# Reshaping a nanobody against a Kribbella recombinase

The starting design is a 126-residue nanobody set against a largely helical surface of a recombinase family protein from Kribbella. Its CDR1 and CDR2 loops cover a hydrophobic patch, while CDR3 hydrogen-bonds alongside. Every structure and binding effect here is computed, not measured.

Target sequence: MKLVHGDIMEIREKQKPYVAVYIRELPMMSASDFRRARDGLIRFGQSRGLKVDDIFEEKLESVPDAFTQMIAKLQAVKGNVLIIPGVHHLTGLGNHPMEVLAAFHSYGIEILIAGHVE

Starting nanobody: QVQLVESGGGLVQAGGSLRLSCAASGRTSGIFFIGWFRQAPGKEREIVGAITWRLGLTYYADSVRGRVTISRDYAQNTVYLQMNSLKPEDTAVYYCAASLNARFRRFYPGYEDSYWGQGTQVTVSS

Modelled complex:
């Protein structure tokens, strides 16, 4: 680079965020309900200009295995976003869901709560 | 290498409370989570709960949910297990264990990248 005036302008590199989805199988959720909710989270991300990179699916018997693997990934990657269907998917993780959200916020993880999506 | 030392066990009456400590030393920067386990006489070792090292997020087994709290002092490399409303069936040797691995279902004695303390006895009298 030629320094015409002796100054180097720092070009701020814009990084695509790493986007994860966390969704838990719930006791009254059919397989088709689960697939619909999962696909809805992907569409929710798309509507916000976000491309989902990984989907962490928590089976009833696997709690909290998918959750802990997701945390490991989010901690390894900077500039990340987590999409969840609702705070009730965080029940039993931490002392209560708001504690989980606060911990993620403190660590710099951006959380998007999709709610009822298709 | 990670070394873990439990302390705080003892004899307590039913309905009472007790706080256990797990002090970690060695190469602690690689710890992903620390778990508390217990083993009663003649029974298999079972998980009580766990805490993620950096985020401080907890998980509790259904058998103790609502009666225990796991917390950590990251600066002192120490994890605590606060147990309340103790029952005689809580009598066991309590162990802490550290995992360098995010695979929760593989967190048990003999699993790679898991380190275990020697245990501390908790006895709850009726």
């Amino acid at each position: 680079m030629k320094l015409v005036h002796g100054d180097i302008m720092e070009i701020r590199e814009k990084q695509k965020p790493y986007v994860a989805v966390y969704i838990r199988e719930l006791p009254m959720m059919s397989a088709s309900d689960f697939r619909r909710a999962r696909d809805g989270l992907i569409r929710f991300g798309q509507s916000r200009g976000l491309k989902v990179d990984d989907i962490f699916e928590e089976k009833l018997e696997s709690v909290p295995d998918a959750f802990t693997q997701m945390i490991a990934k989010l901690q390894a990657v900077k500039g990340n976003v987590l999409i969840i269907p609702g705070v009730h998917h965080l029940t039993g993780l931490g002392n209560h869901p708001m504690e989980v959200l606060a911990a993620f916020h403190s660590y710099g993880i951006e959380i998007l709560i999709a709610g009822h999506v298709e | 290498q990670v070394q873990l030392v439990e302390s705080g066990g003892g004899l307590v009456q039913a309905g009472g409370s007790l706080r256990l400590s797990c002090a970690a030393s060695g190469r602690t920067s690689g710890i992903f989570f620390i778990g508390w386990f217990r083993q009663a006489p003649g029974k298999e070792r079972e998980i009580v709960g766990a805490i993620t090292w950096r985020l401080g997020l907890t998980y509790y087994a259904d058998s103790v949910r609502g009666r225990v709290t796991i917390s950590r002092d990251y600066a002192q490399n120490t994890v605590y297990l606060q147990m309340n409303s103790l029952k005689p069936e809580d009598t066991a040797v309590y162990y802490c264990a550290a995992s360098l691995n995010a695979r929760f279902r593989r967190f048990y004695p003999g699993y790679e990248d898991s380190y275990w303390g020697q245990g501390t006895q908790v006895t709850v009298s009726s």

Numbering runs sequentially along each chain, without an antibody scheme. All swaps are in the nanobody, and each mutant is built on and compared with the incumbent, the best design so far.

## The helical face and neighbouring loops

What happens with Phe32→Lys and Thr58→Met? Phe32 rests on target Thr68, Ile71 and Ala72, and Thr58 bonds backbone to backbone with target Gly94. Predicted affinity falls sharply, and no reliable pose emerges. A charge on that mostly nonpolar patch is a plausible cause.

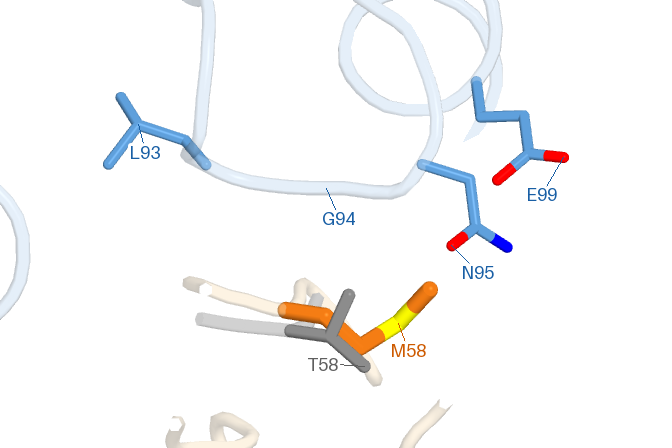
Thr58→Met near target Leu93, Gly94 and Asn95, with the old side chain gray, the new one orange and target residues blue. Each close-up shows one of several predicted models, with close polar atoms joined by dashes; a bond that most other predictions lack is treated as absent in the text.

How do Tyr59→Phe and Arg105→Gln fare? Tyr59 touches target Val63 and Pro64, while Arg105 contacts the target from Glu61 to Asp65. The mutant comes out ahead in the prediction and becomes the incumbent. Phe59 meets target Pro64, Phe67, Thr68 and Leu93, and Gln105 retains only Asp65. The added hydrophobic packing may outweigh the lost hydrogen bonds.

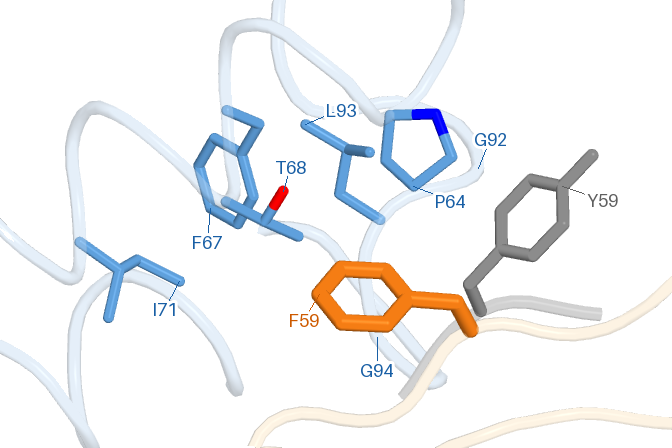
Tyr59→Phe among target Pro64, Phe67, Thr68 and Leu93.

What about Thr58→Ser with Phe104→Ile? Thr58 holds target Gly94, and Phe104 lies against target Pro64 and Asp65. Predicted affinity is about unchanged, so the incumbent stays. Ile104 touches target Val63 and Asp65, and both positions keep their backbone hydrogen bonds, which may explain the tolerance.

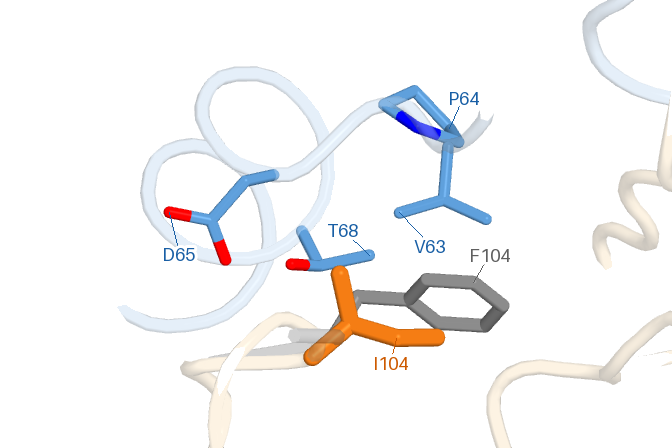
Phe104→Ile beside target Val63, Pro64 and Asp65.

Where do Phe32→Asp and Gln105→Tyr lead? The old residues contact the target's Ile71 patch and Asp65, respectively. The modelled interaction gets far weaker, with no dependable pose. Burying a carboxylate is probably costly, though the tyrosine could share the blame.

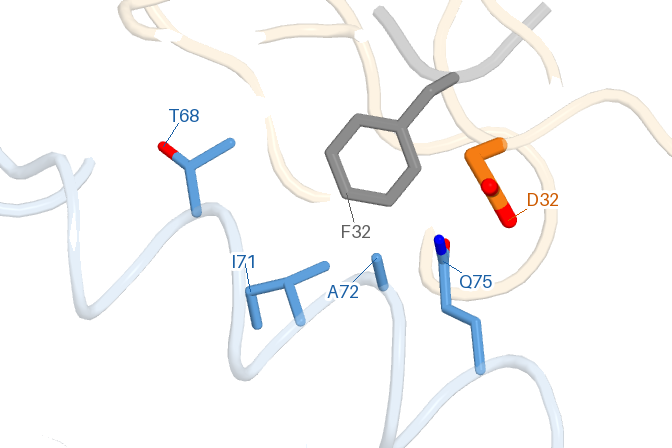
Phe32→Asp by target Thr68, Ile71 and Ala72.

What do Leu55→Arg and Phe104→Gly do? Leu55 nestles against target Ile71, Gln75, Phe104 and Tyr107, and the nanobody's own Phe104 covers target Pro64 and Asp65. This mutant is predicted to bind much more weakly and cannot be placed with confidence. Both swaps remove hydrophobic side chains, likely undermining separate footholds.

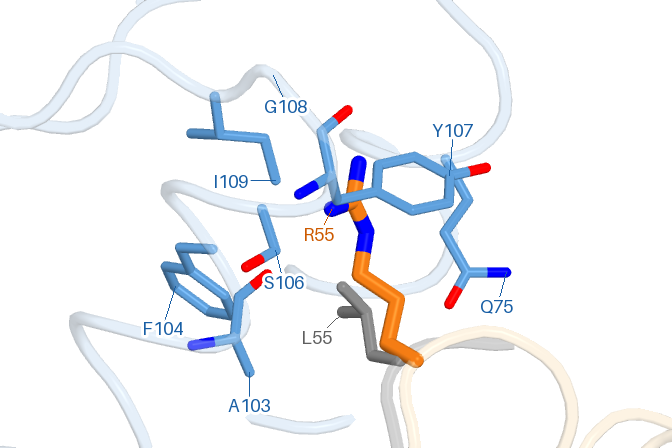
Leu55→Arg near target Gln75, Phe104 and Tyr107, with the mutant laid onto the earlier design's pose.

## CDR3 and target Asp65

What follows from Leu100→Ser and Gln105→Arg? Leu100 has no steady target contact, and Gln105 sits on target Asp65. Predicted affinity rises, and both swaps carry forward. The restored arginine adds target Ser62, and nanobody Arg54 gains a hydrogen bond to target Tyr107. Positive charge plausibly suits this acidic stretch, though Ser100, still out of contact, could act indirectly.

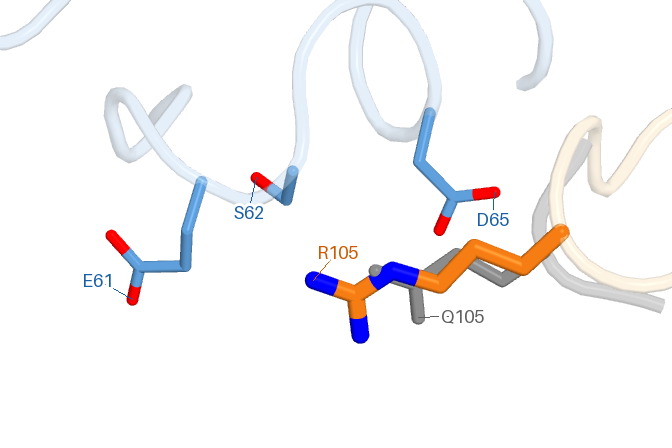
Gln105→Arg alongside target Glu61, Ser62 and Asp65.

How about Ala102→Leu and Phe104→Tyr? Their backbones bond to target Thr68 and Asp65, respectively, and Phe104 also touches target Pro64. The pair comes out far behind in the prediction. All those contacts survive, and Leu102 even adds target Ala72, so the contacts leave the drop unexplained.

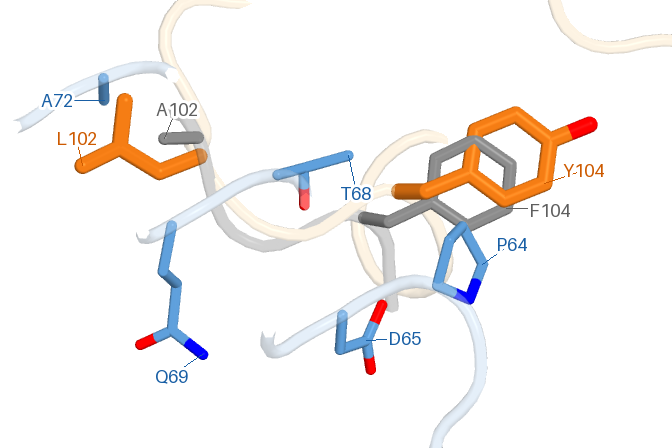
Ala102→Leu and Phe104→Tyr near target Pro64, Asp65, Thr68 and Ala72.

## The hydrophobic patch around target Phe67 and Ile71

What comes of Leu57→Met and Arg103→Glu? Leu57 sits among target Phe67, Val100, Ala103 and Phe104, while Arg103 leans on target Gln69. The modelled interaction weakens greatly, although both replacements keep the same partners. Repulsion between Glu103 and target Asp65 is one possible reason.

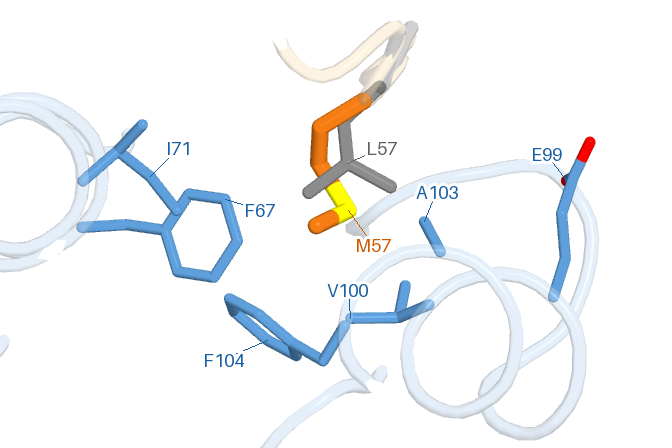
Leu57→Met among target Phe67, Val100, Ala103 and Phe104.

How does the interface respond to Phe32→Leu and Leu57→Pro? Phe32 spans target Thr68, Ile71 and Ala72, and Leu57 fills the site by target Phe67. Predicted affinity falls steeply. Leu32 reaches only Ala72, and Pro57 loses target Phe104, suggesting that the smaller side chains leave the patch underfilled.

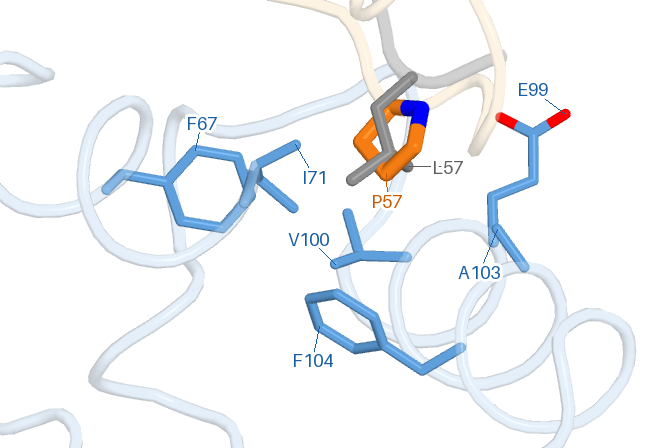
Leu57→Pro facing target Phe67, Val100 and Phe104.

And if Leu57→Pro accompanies Thr52→Arg? Leu57 occupies that same site, while Thr52 just grazes target Ile71. Predicted binding is far weaker, and the pose becomes uncertain. Proline may distort CDR2, and arginine may crowd the interface.

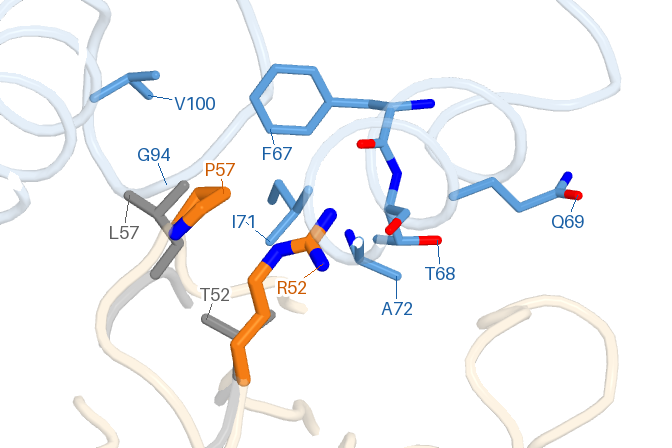
Leu57→Pro and Thr52→Arg near target Phe67, Ile71 and Val100, with the mutant laid onto the earlier design's pose.

What is the effect of Phe32→Ile and Phe104→Leu? These rings cover the target's Ile71 patch and Pro64, respectively. The mutant comes out behind in the prediction. Leu104 preserves its contacts, but Ile32 keeps only target Ala72, and nanobody Leu57 loses target Ala103 and Phe104. Thinner packing is the likely cost.

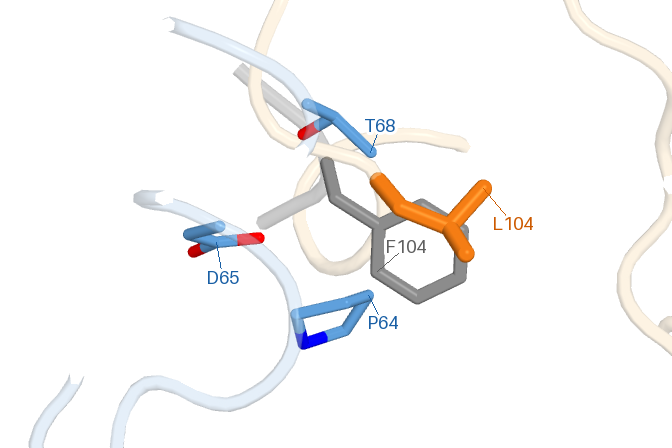
Phe104→Leu beside target Pro64 and Asp65.

## CDR2 and the target's Gly94 loop

What happens with Thr58→Tyr and Phe59→Tyr? Thr58 pairs with the backbone of target Gly94, and Phe59 contacts target Pro64, Phe67, Thr68 and Leu93. Predicted affinity falls a long way, with no trustworthy pose. Since the starting design accommodates Tyr59, bulk at position 58 is the likelier problem.

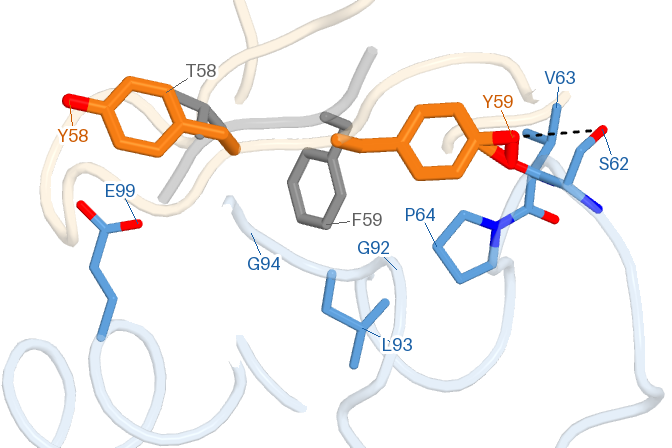
Phe59→Tyr and Thr58→Tyr near target Pro64, Leu93 and Gly94.

How does Phe59→Tyr fare with Pro109→Arg? Phe59 has those same partners, while Pro109 makes no lasting target contact. This mutant is predicted to bind more tightly and takes over as incumbent. Tyr59 only brushes target Gly92 and Leu93, and Arg109 remains out of contact, but nanobody Phe104 gains target Val63 and a backbone bond to Thr68. Removing the proline may let CDR3 settle differently.

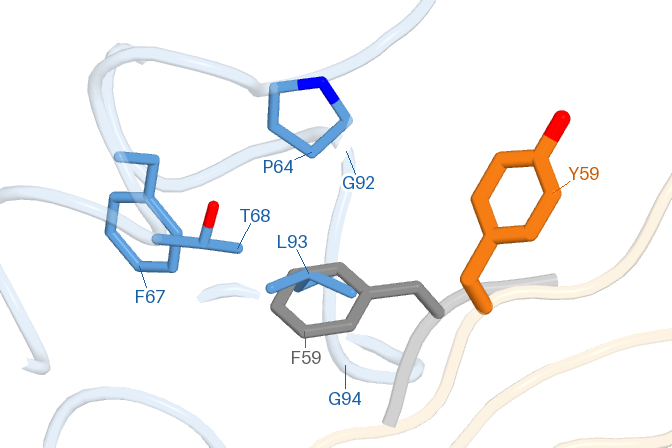
Phe59→Tyr near target Pro64, Gly92 and Leu93.

## Along the target helix, from Asp65 to Gln75

What about Phe32→Trp and Thr52→Gln? Phe32 lies on the target's Ile71 patch, and Thr52 now skims target Leu93. The modelled interaction gets much weaker, leaving no clear pose. Both replacements are larger and may not fit.

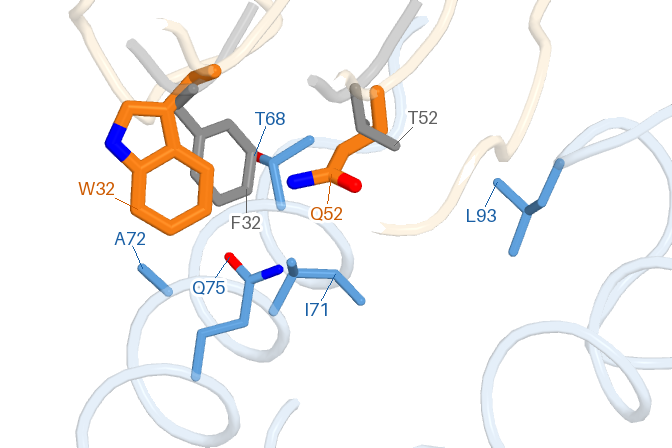
Phe32→Trp and Thr52→Gln near target Ile71, Ala72 and Leu93.

Where do Ile34→Met and Arg103→Ser take the design? Ile34 lacks steady target contact, and Arg103 touches target Gln69. Predicted affinity rises, making this the incumbent. Ser103 hydrogen-bonds to target Asp65, a natural match of hydroxyl and carboxylate. Met34 stays off the interface, though an indirect contribution is possible.

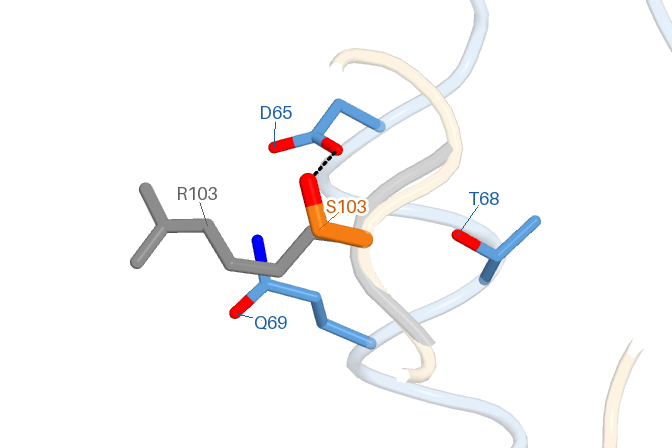
Arg103→Ser by target Asp65, Thr68 and Gln69.

What do Phe32→Trp and Arg54→Glu bring? Phe32 covers target Thr68, Ile71 and Ala72, and Arg54 rests on target Gln75. The mutant finishes far behind in the prediction. Trp32 trades Thr68 for Gln75, while Glu54 keeps its partner. Either the shifted ring or the reversed charge could be responsible.

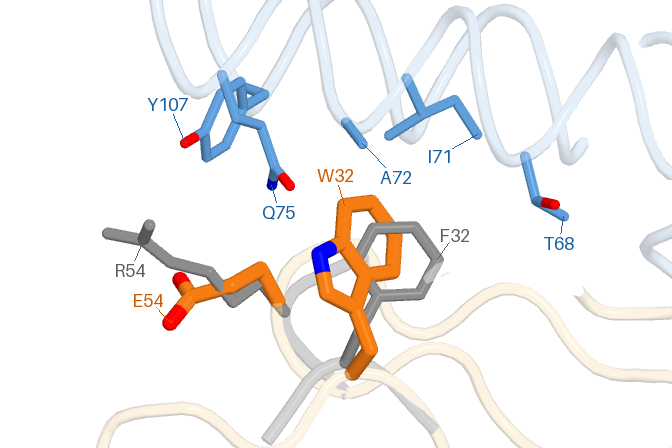
Phe32→Trp and Arg54→Glu near target Thr68, Ile71, Ala72 and Gln75.

How does Phe32→Lys do alongside Leu55→Phe? Both old residues touch target Ile71, and Leu55 also meets target Phe104 and Tyr107. Predicted affinity drops heavily, and no convincing pose appears. Lysine again puts charge on a nonpolar surface, so the effect of Phe55 alone is unknown.

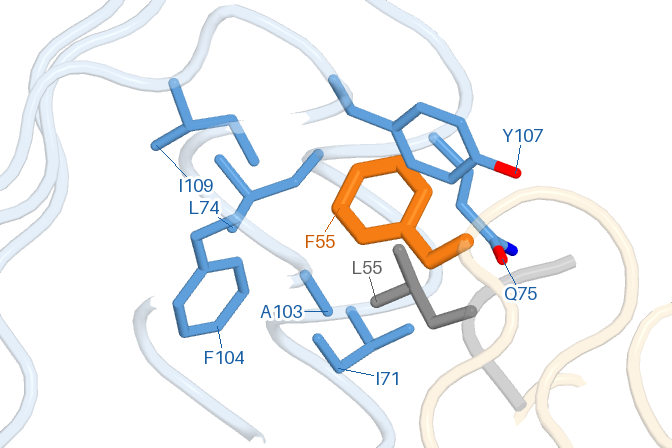
Leu55→Phe among target Ile71, Phe104 and Tyr107.

What results from Phe104→His and Arg105→His? Phe104 lies on target Val63, Pro64 and Thr68, and Arg105 now forms a salt bridge with target Asp65. The mutant is predicted to bind far more weakly, without a settled pose. Histidine, polar and mostly neutral, probably replaces neither the hydrophobic ring nor the charge.

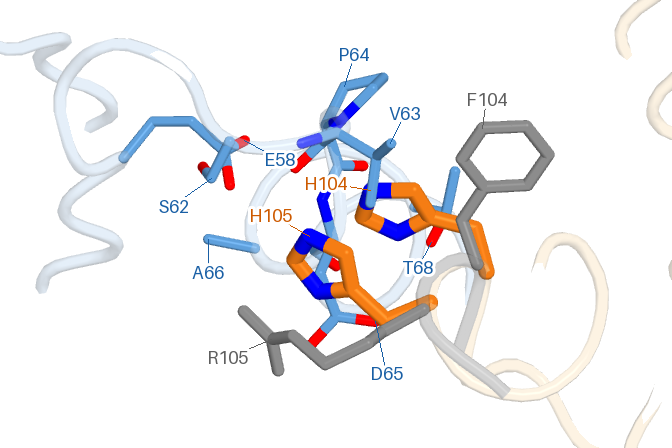
Phe104→His and Arg105→His near target Val63, Pro64 and Asp65, with the mutant laid onto the earlier design's pose.

## What this target wants

The best design carries Ile34→Met, Leu100→Ser, Arg103→Ser and Pro109→Arg, with Tyr59 and Arg105 restored. It comes out far ahead of the start in the prediction, with a confidently modelled interface.

Final nanobody: QVQLVESGGGLVQAGGSLRLSCAASGRTSGIFFMGWFRQAPGKEREIVGAITWRLGLTYYADSVRGRVTISRDYAQNTVYLQMNSLKPEDTAVYYCAASSNASFRRFYRGYEDSYWGQGTQVTVSS

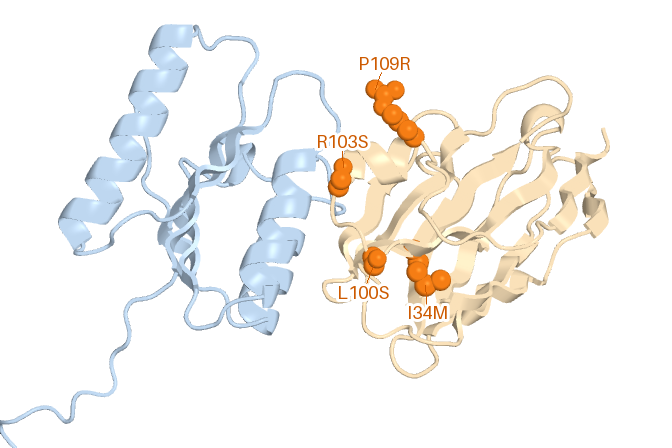
The whole final complex, with the target pale blue, the nanobody pale orange and side chains that differ from the start as orange spheres.

Because swaps came in pairs, individual preferences are inferences. On the target's hydrophobic face, the predictions favor phenylalanine at nanobody position 32 and leucines at 55 and 57. Every mutant that changes one of these comes out behind.

Around target Asp65, they favor a hydrogen-bonding serine at nanobody position 103, a hydrophobic side chain at 104 and arginine at 105, although isoleucine at 104 and glutamine at 105 are tolerated in some pairings. Small residues at 58 and 102 suit the backbone bonds to target Gly94 and Thr68, while 59 accepts tyrosine or phenylalanine.

The predictions argue against charge on the hydrophobic patch, extra bulk at nanobody positions 52, 58 and 102, proline at 57, and glutamate at 54 or 103.